User: A phenylalanine in one of the target's loops sits against several residues of my nanobody. The target is a DUF4286 family protein from Acidocella sp., possibly just one domain of it.

Target: SEEPEMPNTLMLVFTKPLSPELEGEYNEWYSNKHLWDLTGVPGVIAATRYSMAEAFVPPGAPDGPRNYLAIYEIEGDSAEDIQRFWDALIAGIGFGGVDASATLDFSTISVSFAVPITPRVTRG

Starting nanobody: QVQLVESGGGLVQPGGRLRLSCAASGFIFSRINVQWYRQSPGTERELVAAIDSSGSSKDYGDSVKGRFTISRDNAKTTVYLEMNSLKPEDTATYYCSALWVFQPYWGRGTQVTVSS

Modelled complex:
């Protein structure tokens, strides 16, 4: 194709550890087991974790909770594709089912999906 | 259909004792981690206790440590919160929560009131 490739659909998952004392165990589990397990779900292309707890906060920005963000790149871009992916994820297909770590704060989990609406724009 | 139902709340005097139950249905119970939270009007939800799927890892909020004990009975698909040495500050609605993958599930809560 002569056209720029569209980026992948994203599943964005914000989580945080249950307490500062459990943060080490939470990160060890998430980075070294959980993230890898989820790459086994049909439709996951790639996964990356980000820490917002240590990111620079511009002057005047509102205070926010310390969070970690996992970004999963997902095949497909239609509501039907996303629903099919979600169903496979909840059924545990490709990673044998999952229990979340007890180190996670269950009250603050946020999951959302974002579909691309532009190609990747770069200086070039 | 998954469901969590809390029970065992009530009115109790300071220094008293209560046992809360969180009955789970529709889950693969041996694979879920369960947490108890509490909330008073005008406040944010506060962690009380957490137990992993095996029952071997338990954690407590600082304000209840040493007074509350979390446990689970996989045969009855139920998680318990034993509350001892209750204080007026423990007055709240208590909620149990289970996480399946990234989907949190919550019970409707049970009221605990500690007053003379």
């Amino acid at each position: 194709s002569e056209e720029p490739e569209m980026p992948n659909t994203l599943m964005l998952v914000f989580t945080k550890p249950l307490s500062p004392e459990l943060e080490g165990e939470y990160n060890e589990w998430y980075s070294n087991k959980h993230l890898w397990d989820l790459t086994g779900v049909p439709g996951v292309i790639a996964a990356t974790r980000y820490s917002m707890a240590e990111a620079f906060v511009p002057p005047g920005a509102p205070d926010g909770p310390r969070n970690y963000l996992a970004i999963y790149e997902i095949e497909g871009d239609s509501a039907e594709d996303i629903q099919r992916f979600w169903d496979a994820l909840i059924a545990g297909i490709g990673f044998g089912g999952v229990d979340a770590s007890a180190t996670l704060d269950f009250s603050t989990i946020s999951v959302s999906f974002a579909v691309p609406i532009t190609p990747r724009v770069t200086r070039g | 259909q998954v469901q969590l139902v809390e029970s065992g709340g009530g009115l109790v005097q300071p220094g008293g004792r209560l046992r809360l139950s969180c009955a789970a249905s529709g889950f693969i119970f041996s694979r879920i981690n369960v947490q108890w939270y509490r909330q008073s009007p005008g406040t944010e939800r506060e962690l009380v206790a957490a137990i992993d799927s095996s029952g071997s890892s338990k954690d407590y909020g600082d304000s209840v440590k040493g007074r509350f004990t979390i446990s689970r009975d996989n045969a009855k698909t139920t998680v318990y919160l034993e509350m001892n040495s209750l204080k007026p500050e423990d007055t709240a609605t208590y909620y149990c929560s289970a996480l399946w993958v990234f989907q949190p599930y919550w019970g409707r809560g049970t009221q605990v009131t500690v007053s003379s």

How do the two fit together?

Expert: Every structure and effect here is a prediction, and none rests on a binding measurement. Numbering runs sequentially along each chain, with no antibody scheme.

That phenylalanine is target F106, contacted by binder Q35, S97 and L99. Binder N33, Q35 and Y37 hydrogen-bond to the backbone of the same loop, while F102 in CDR3 reaches a largely hydrophobic patch including target M11, V13 and V111.

User: What does W100P in CDR3 do?

Expert: Predicted binding is improved, and this mutant becomes the parent. The tryptophan's hydrogen bond to the backbone of target I90 gives way to proline packing on target G94 and a backbone-to-backbone bond with target A100. Binder F102 trades target H34 for W86, and binder P104 gains target I109, suggesting that the loop settles differently.

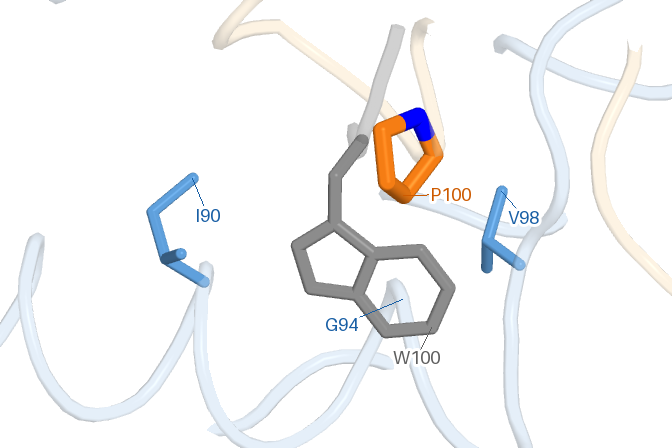
W100P beside target I90, G94 and V98, with the old side chain gray, the new one orange and the target blue. In every panel, a dashed line is a polar contact in that particular model; the text goes by what most predictions agree on, which may be fewer bonds.

User: And V101R, next door?

Expert: It ranks worse, so the valine stays. Valine rests on target I93, whereas arginine spreads over target L89 to G92 and F95, hydrogen-bonds to the I90 backbone and forms a salt bridge with D99. However, binder F102 loses target M11 and binder P104 loses I109, so the long side chain may disturb its neighbors.

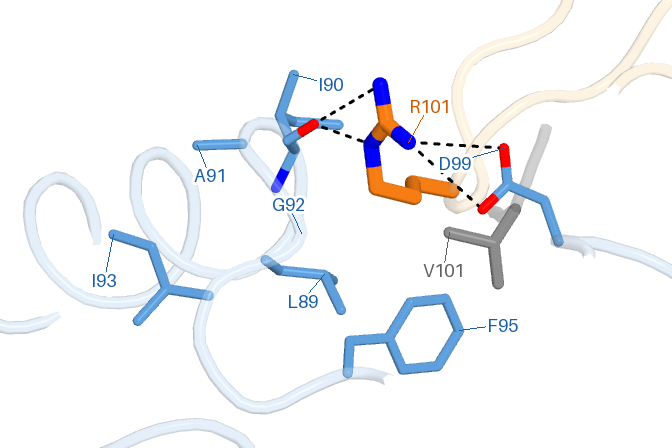
V101R with target L89 to I93, F95 and D99.

User: What about I28Y+V34R+V101F?

Expert: Computed binding goes down sharply, and no reliable complex emerges. In the parent, I28 in CDR1 lies against target F95, V34 grazes target F106, and V101 meets target I93. All three side chains grow, but the loss cannot be assigned to any one.

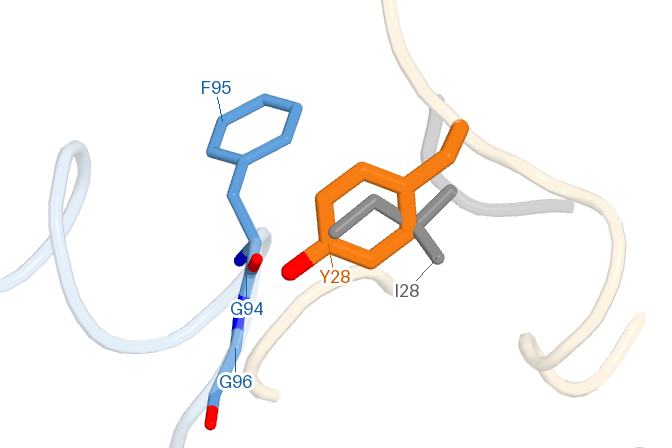
I28Y overlaid on the parent's pose, near target G94, F95 and G96.

User: How does Q103I in CDR3 fare?

Expert: It is computed to be unfavorable. Isoleucine keeps glutamine's contact with target W86 and adds V111, but neighboring binder P104 comes off target I109. The branched side chain may gain its packing at the loop's expense.

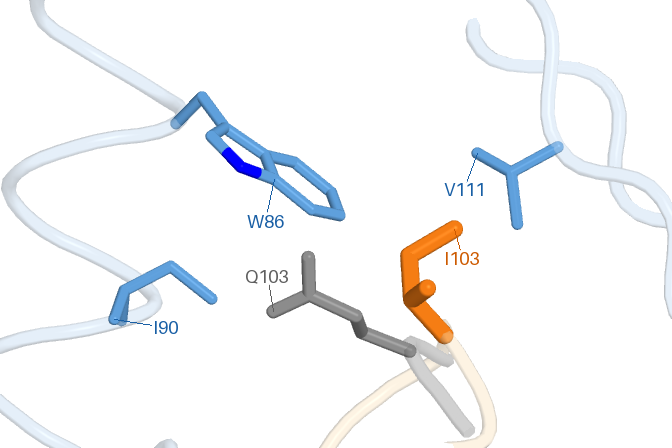
Q103I with target W86, I90 and V111.

User: What happens with I51T in CDR2?

Expert: Predicted binding is essentially unchanged, and the parent is kept. Isoleucine has no consistent target contact and threonine only brushes target A102, so the position seems peripheral.

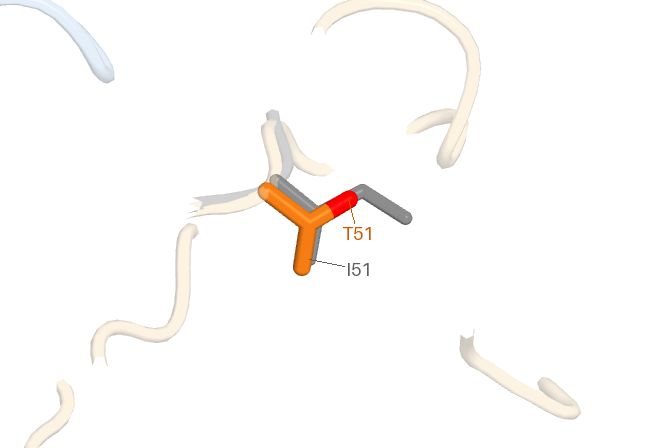
I51T, with no target residue near enough to draw.

User: What about N33T+F102W+P104W?

Expert: This mutant is far less likely to bind, by the model, and has no dependable pose. In the parent, N33 in CDR1 bonds to the backbone of target A100, F102 fills the hydrophobic patch, and P104 touches target I109. Two tryptophans could crowd CDR3, though their effects are inseparable from the threonine's.

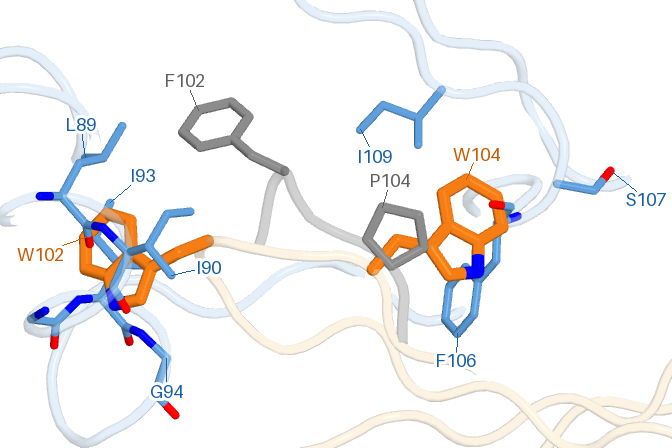
F102W and P104W overlaid on the parent's pose, with target L89, I90, F106 and I109 among the residues drawn.

User: And A98Q, at the base of CDR3?

Expert: Predicted binding is greatly reduced, with no trustworthy placement on the target. Alanine only just reaches target F106. A long polar side chain may not fit here, perhaps upsetting the way CDR3 folds.

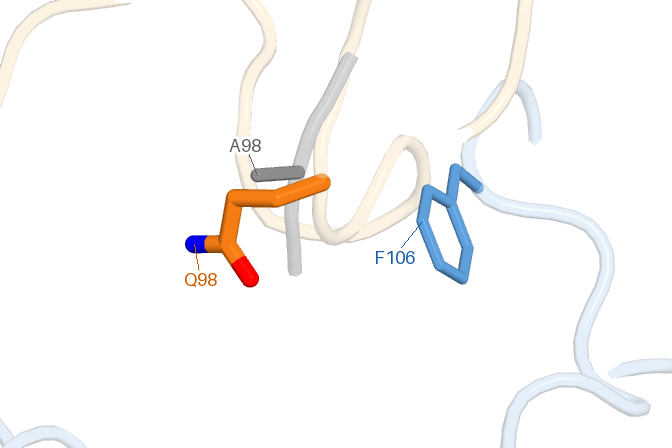
A98Q overlaid on the parent's pose, beside target F106.

User: What does G26W+Q35I+F102K do?

Expert: It ranks far worse, and the model cannot settle on a complex. Binder G26 only skims target F95, but Q35 packs on target L18 and F106 and bonds to the L104 backbone. Isoleucine cannot make that side-chain bond, and lysine brings charge to the hydrophobic patch. Either could hurt, as could the tryptophan.

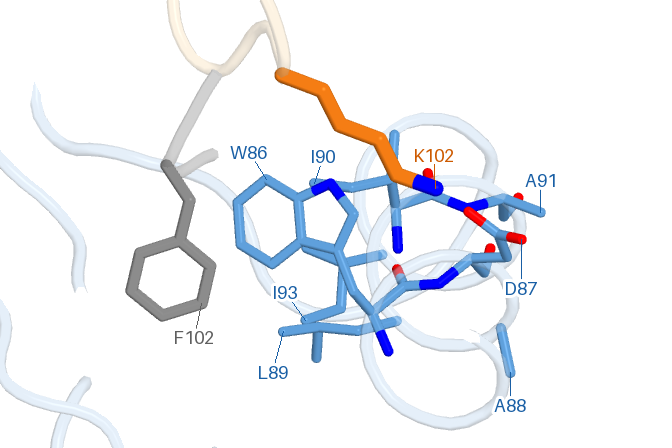
F102K overlaid on the parent's pose, near target W86 to A91 and I93.

User: How about N33F alone?

Expert: Computed binding goes down. Phenylalanine covers target A100, S101, A102 and F106, but gives up asparagine's hydrogen bond to A100, and binder F102 loses target W86. The large ring may shift the fit around it.

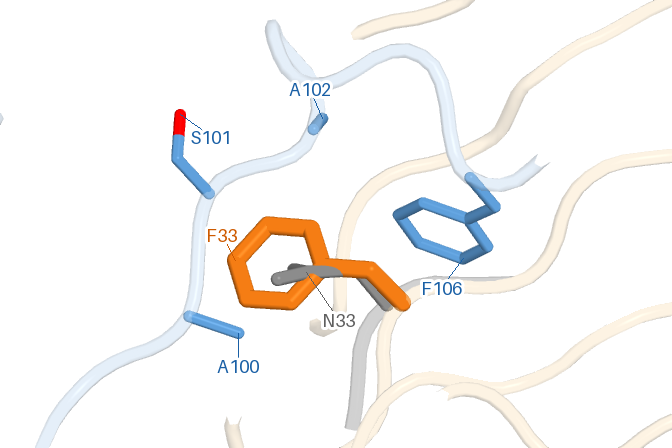
N33F with target A100, S101, A102 and F106.

User: What if the proline changes, with P100R?

Expert: It ranks about the same, so proline stays. Arginine leans on target I90 in place of proline's contacts with G94 and A100. Binder V101 gains target L89 and F95 while binder P104 loses I109, so gains and losses may roughly cancel.

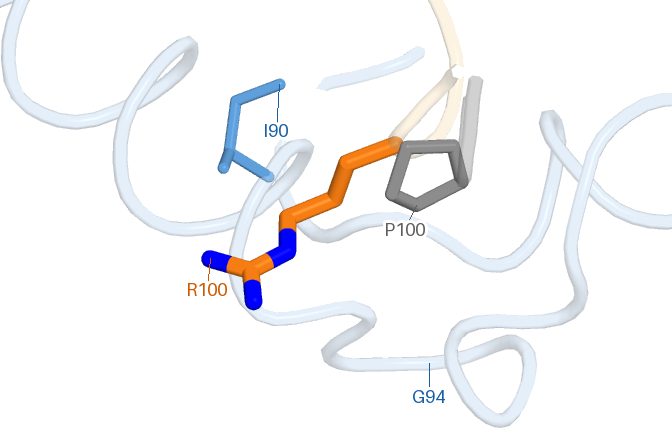
P100R with target I90 and G94.

User: And V101Y?

Expert: Predicted binding is reduced. Tyrosine leaves valine's partner, target I93, for I90, A91, G92 and G97. As with V101R, binder P104 loses target I109, which suggests that a large residue here displaces the rest of the loop.

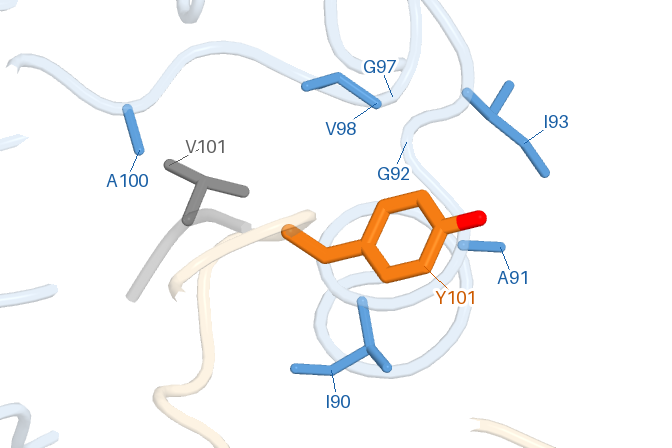
V101Y with target I90 to I93, G97, V98 and A100.

User: What about Y105K, at the end of CDR3?

Expert: The mutant ranks worse. Tyrosine makes only glancing contact with target I90, and lysine has no lasting contact at all. So small a difference does little to explain the result.

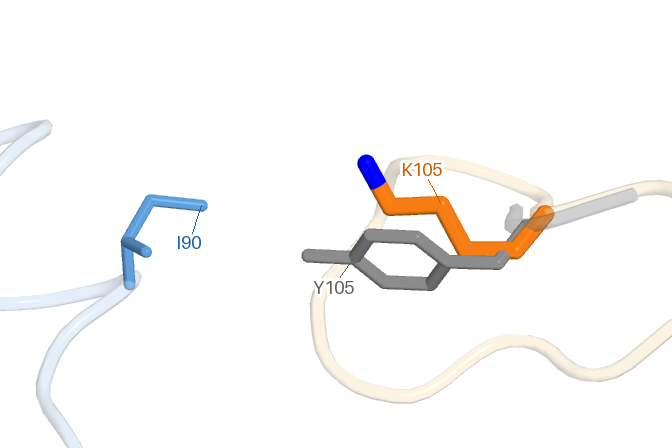
Y105K near target I90.

User: And Y105R?

Expert: It is computed to be unfavorable too, although arginine grazes target I90 just as tyrosine does. Both results could mean that the ring supports CDR3, or that positive charge is unwelcome here.

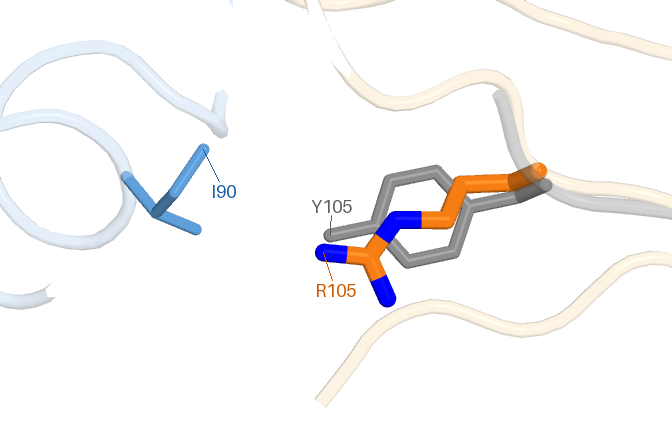
Y105R near target I90.

User: What does A98F do?

Expert: Computed binding goes down steeply, leaving no credible pose in place of alanine's light touch on target F106. Polar glutamine and hydrophobic phenylalanine fare alike, pointing to size as the likely problem.

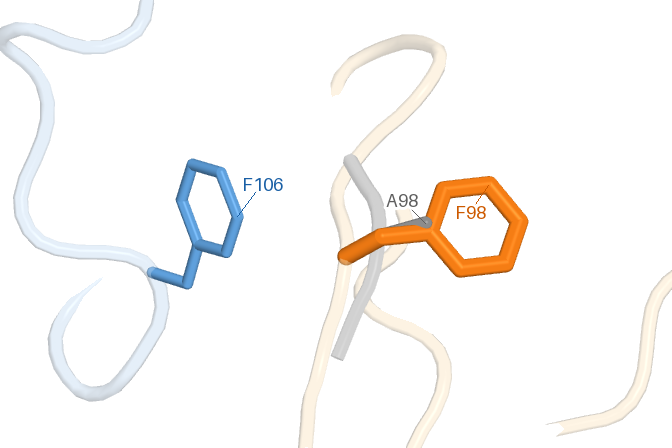
A98F overlaid on the parent's pose, beside target F106.

User: How does P100F compare?

Expert: It is less likely to bind, by the model. Proline's contacts with target G94 and A100 disappear, and phenylalanine finds no steady partner. Despite some new contacts elsewhere, binder L99 loses target A100 and binder F102 loses M11. Given the tryptophan result, aromatic rings seem ill suited here.

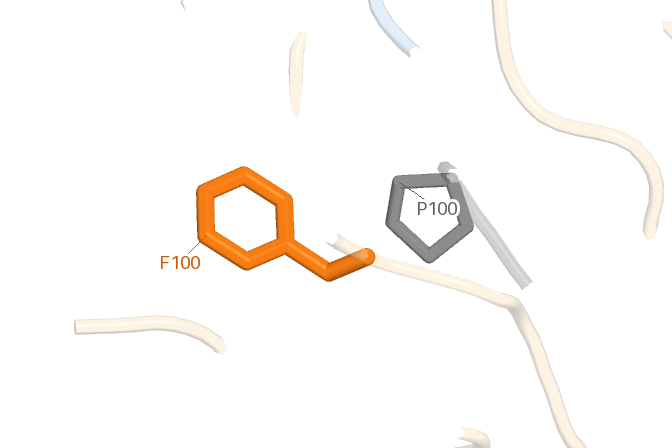
P100F with the parent overlaid on the new pose and no target residue near enough to draw.

User: What about F27L+N33P+F102N?

Expert: Predicted binding is improved, and all three substitutions pass into the new parent. Position 27 in CDR1 has no regular target contact before or after. Proline at 33 loses asparagine's hydrogen bond but lies against target A100, S101, A102 and F106, reaching the same residues as N33F with less bulk.

Asparagine at 102 keeps target V13, W86, L89 and V111 while releasing M11, L38 and Y72. A polar residue is unexpected on this surface, and the gain cannot be credited to any single substitution.

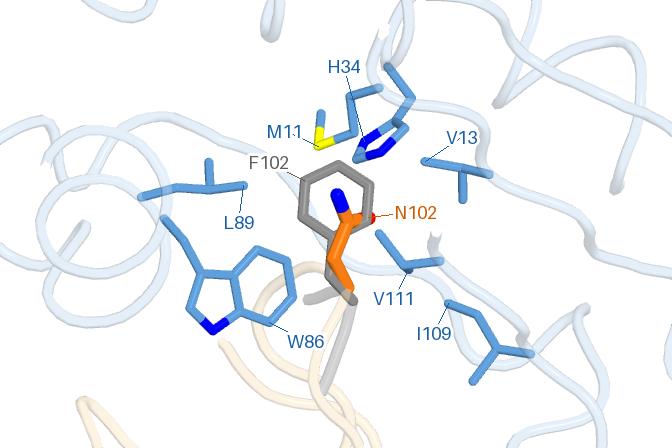
F102N with target M11, V13, H34, W86, L89, I109 and V111.

User: And A98V?

Expert: It ranks better and becomes the parent. Valine, like alanine, only brushes target F106, and binder P33 loses its contact with that ring, so the contacts do not explain the gain. Valine may fill a small space at the base of CDR3 that glutamine and phenylalanine overfill.

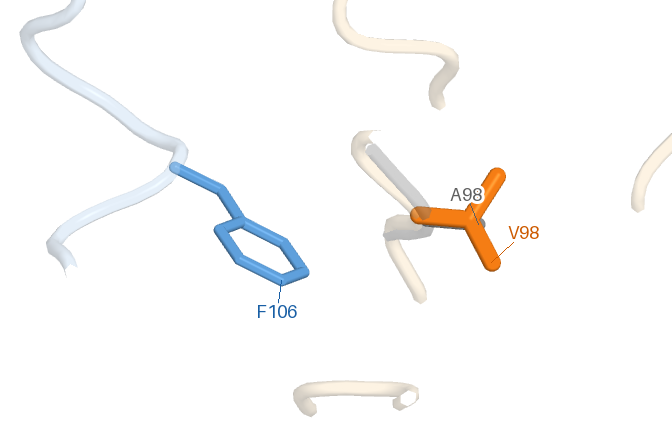
A98V beside target F106.

User: What does P33K+D59R+V101D do?

Expert: Predicted binding is severely reduced, and no convincing complex forms. In the parent, P33 rests on target A100 to A102, D59 in CDR2 on target L22, and V101 on target L89. Each substitution adds or reverses a charge against an uncharged surface, but their separate costs are unknown.

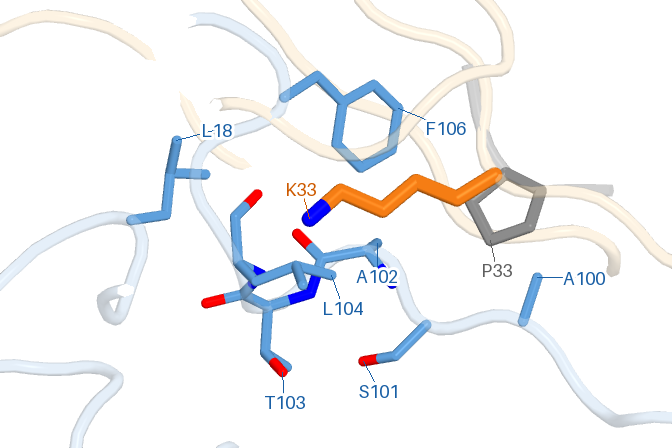
P33K overlaid on the parent's pose, with target L18, A100 to L104 and F106.

User: How about I28S?

Expert: Computed binding holds about level, and the parent is retained. In this parent the isoleucine has no persistent target contact, and serine only skims target G94, so little seems to depend on it.

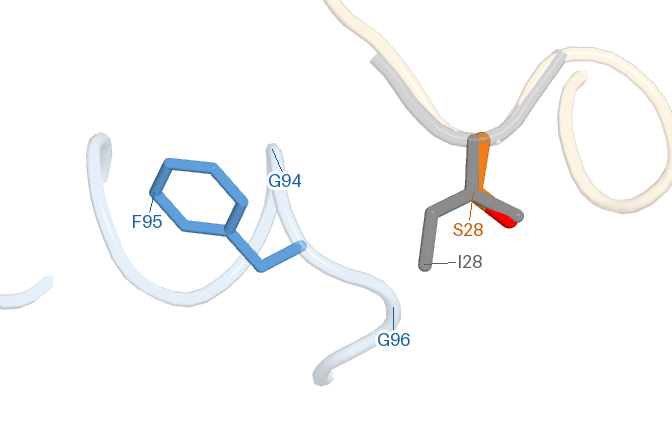
I28S near target G94, F95 and G96.

User: Which design comes out best overall?

Expert: The one carrying F27L+N33P+A98V+W100P+F102N. It ranks far better than the start, and its interface is predicted with confidence.

Final nanobody: QVQLVESGGGLVQPGGRLRLSCAASGLIFSRIPVQWYRQSPGTERELVAAIDSSGSSKDYGDSVKGRFTISRDNAKTTVYLEMNSLKPEDTATYYCSVLPVNQPYWGRGTQVTVSS

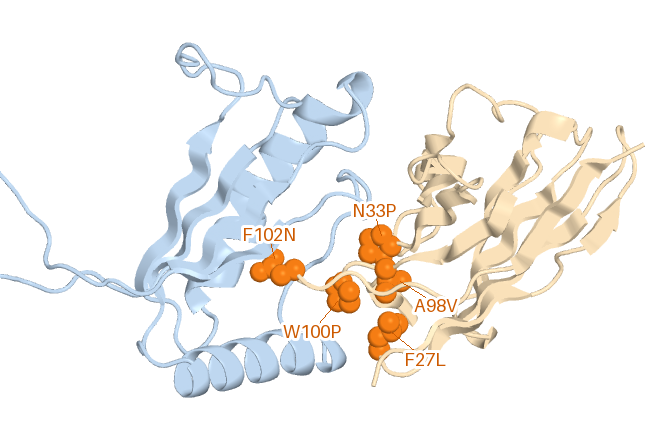
The final complex, with the target pale blue, the binder pale orange and the side chains that differ from the start as orange spheres.

User: So what does this target want from a binder?

Expert: The predictions favor a close fit around target F106, supplied by binder Q35, Y37, S97, L99 and W106. Binder Q35 and Y37 also provide hydrogen bonds to the target loop from A102 to F106, while binder L47 and D59 cover target L18 and L22. These residues persist throughout, though none is tested alone.

Elsewhere they favor compact binder side chains: valine at 98, valine at 101 against target L89, and proline at 100, where arginine does about as well. Proline at 33 and asparagine at 102 are supported only together with L27. Binder Q103 on target W86, P104 on target I109, and Y105 are worth keeping.

They disfavor long or bulky residues at binder positions 98 and 101, aromatic rings at 33 and 100, isoleucine at 103 and positive charge at 105. Extra contacts at one position often come with losses elsewhere in CDR3, so the model favors side chains that leave the whole loop well seated.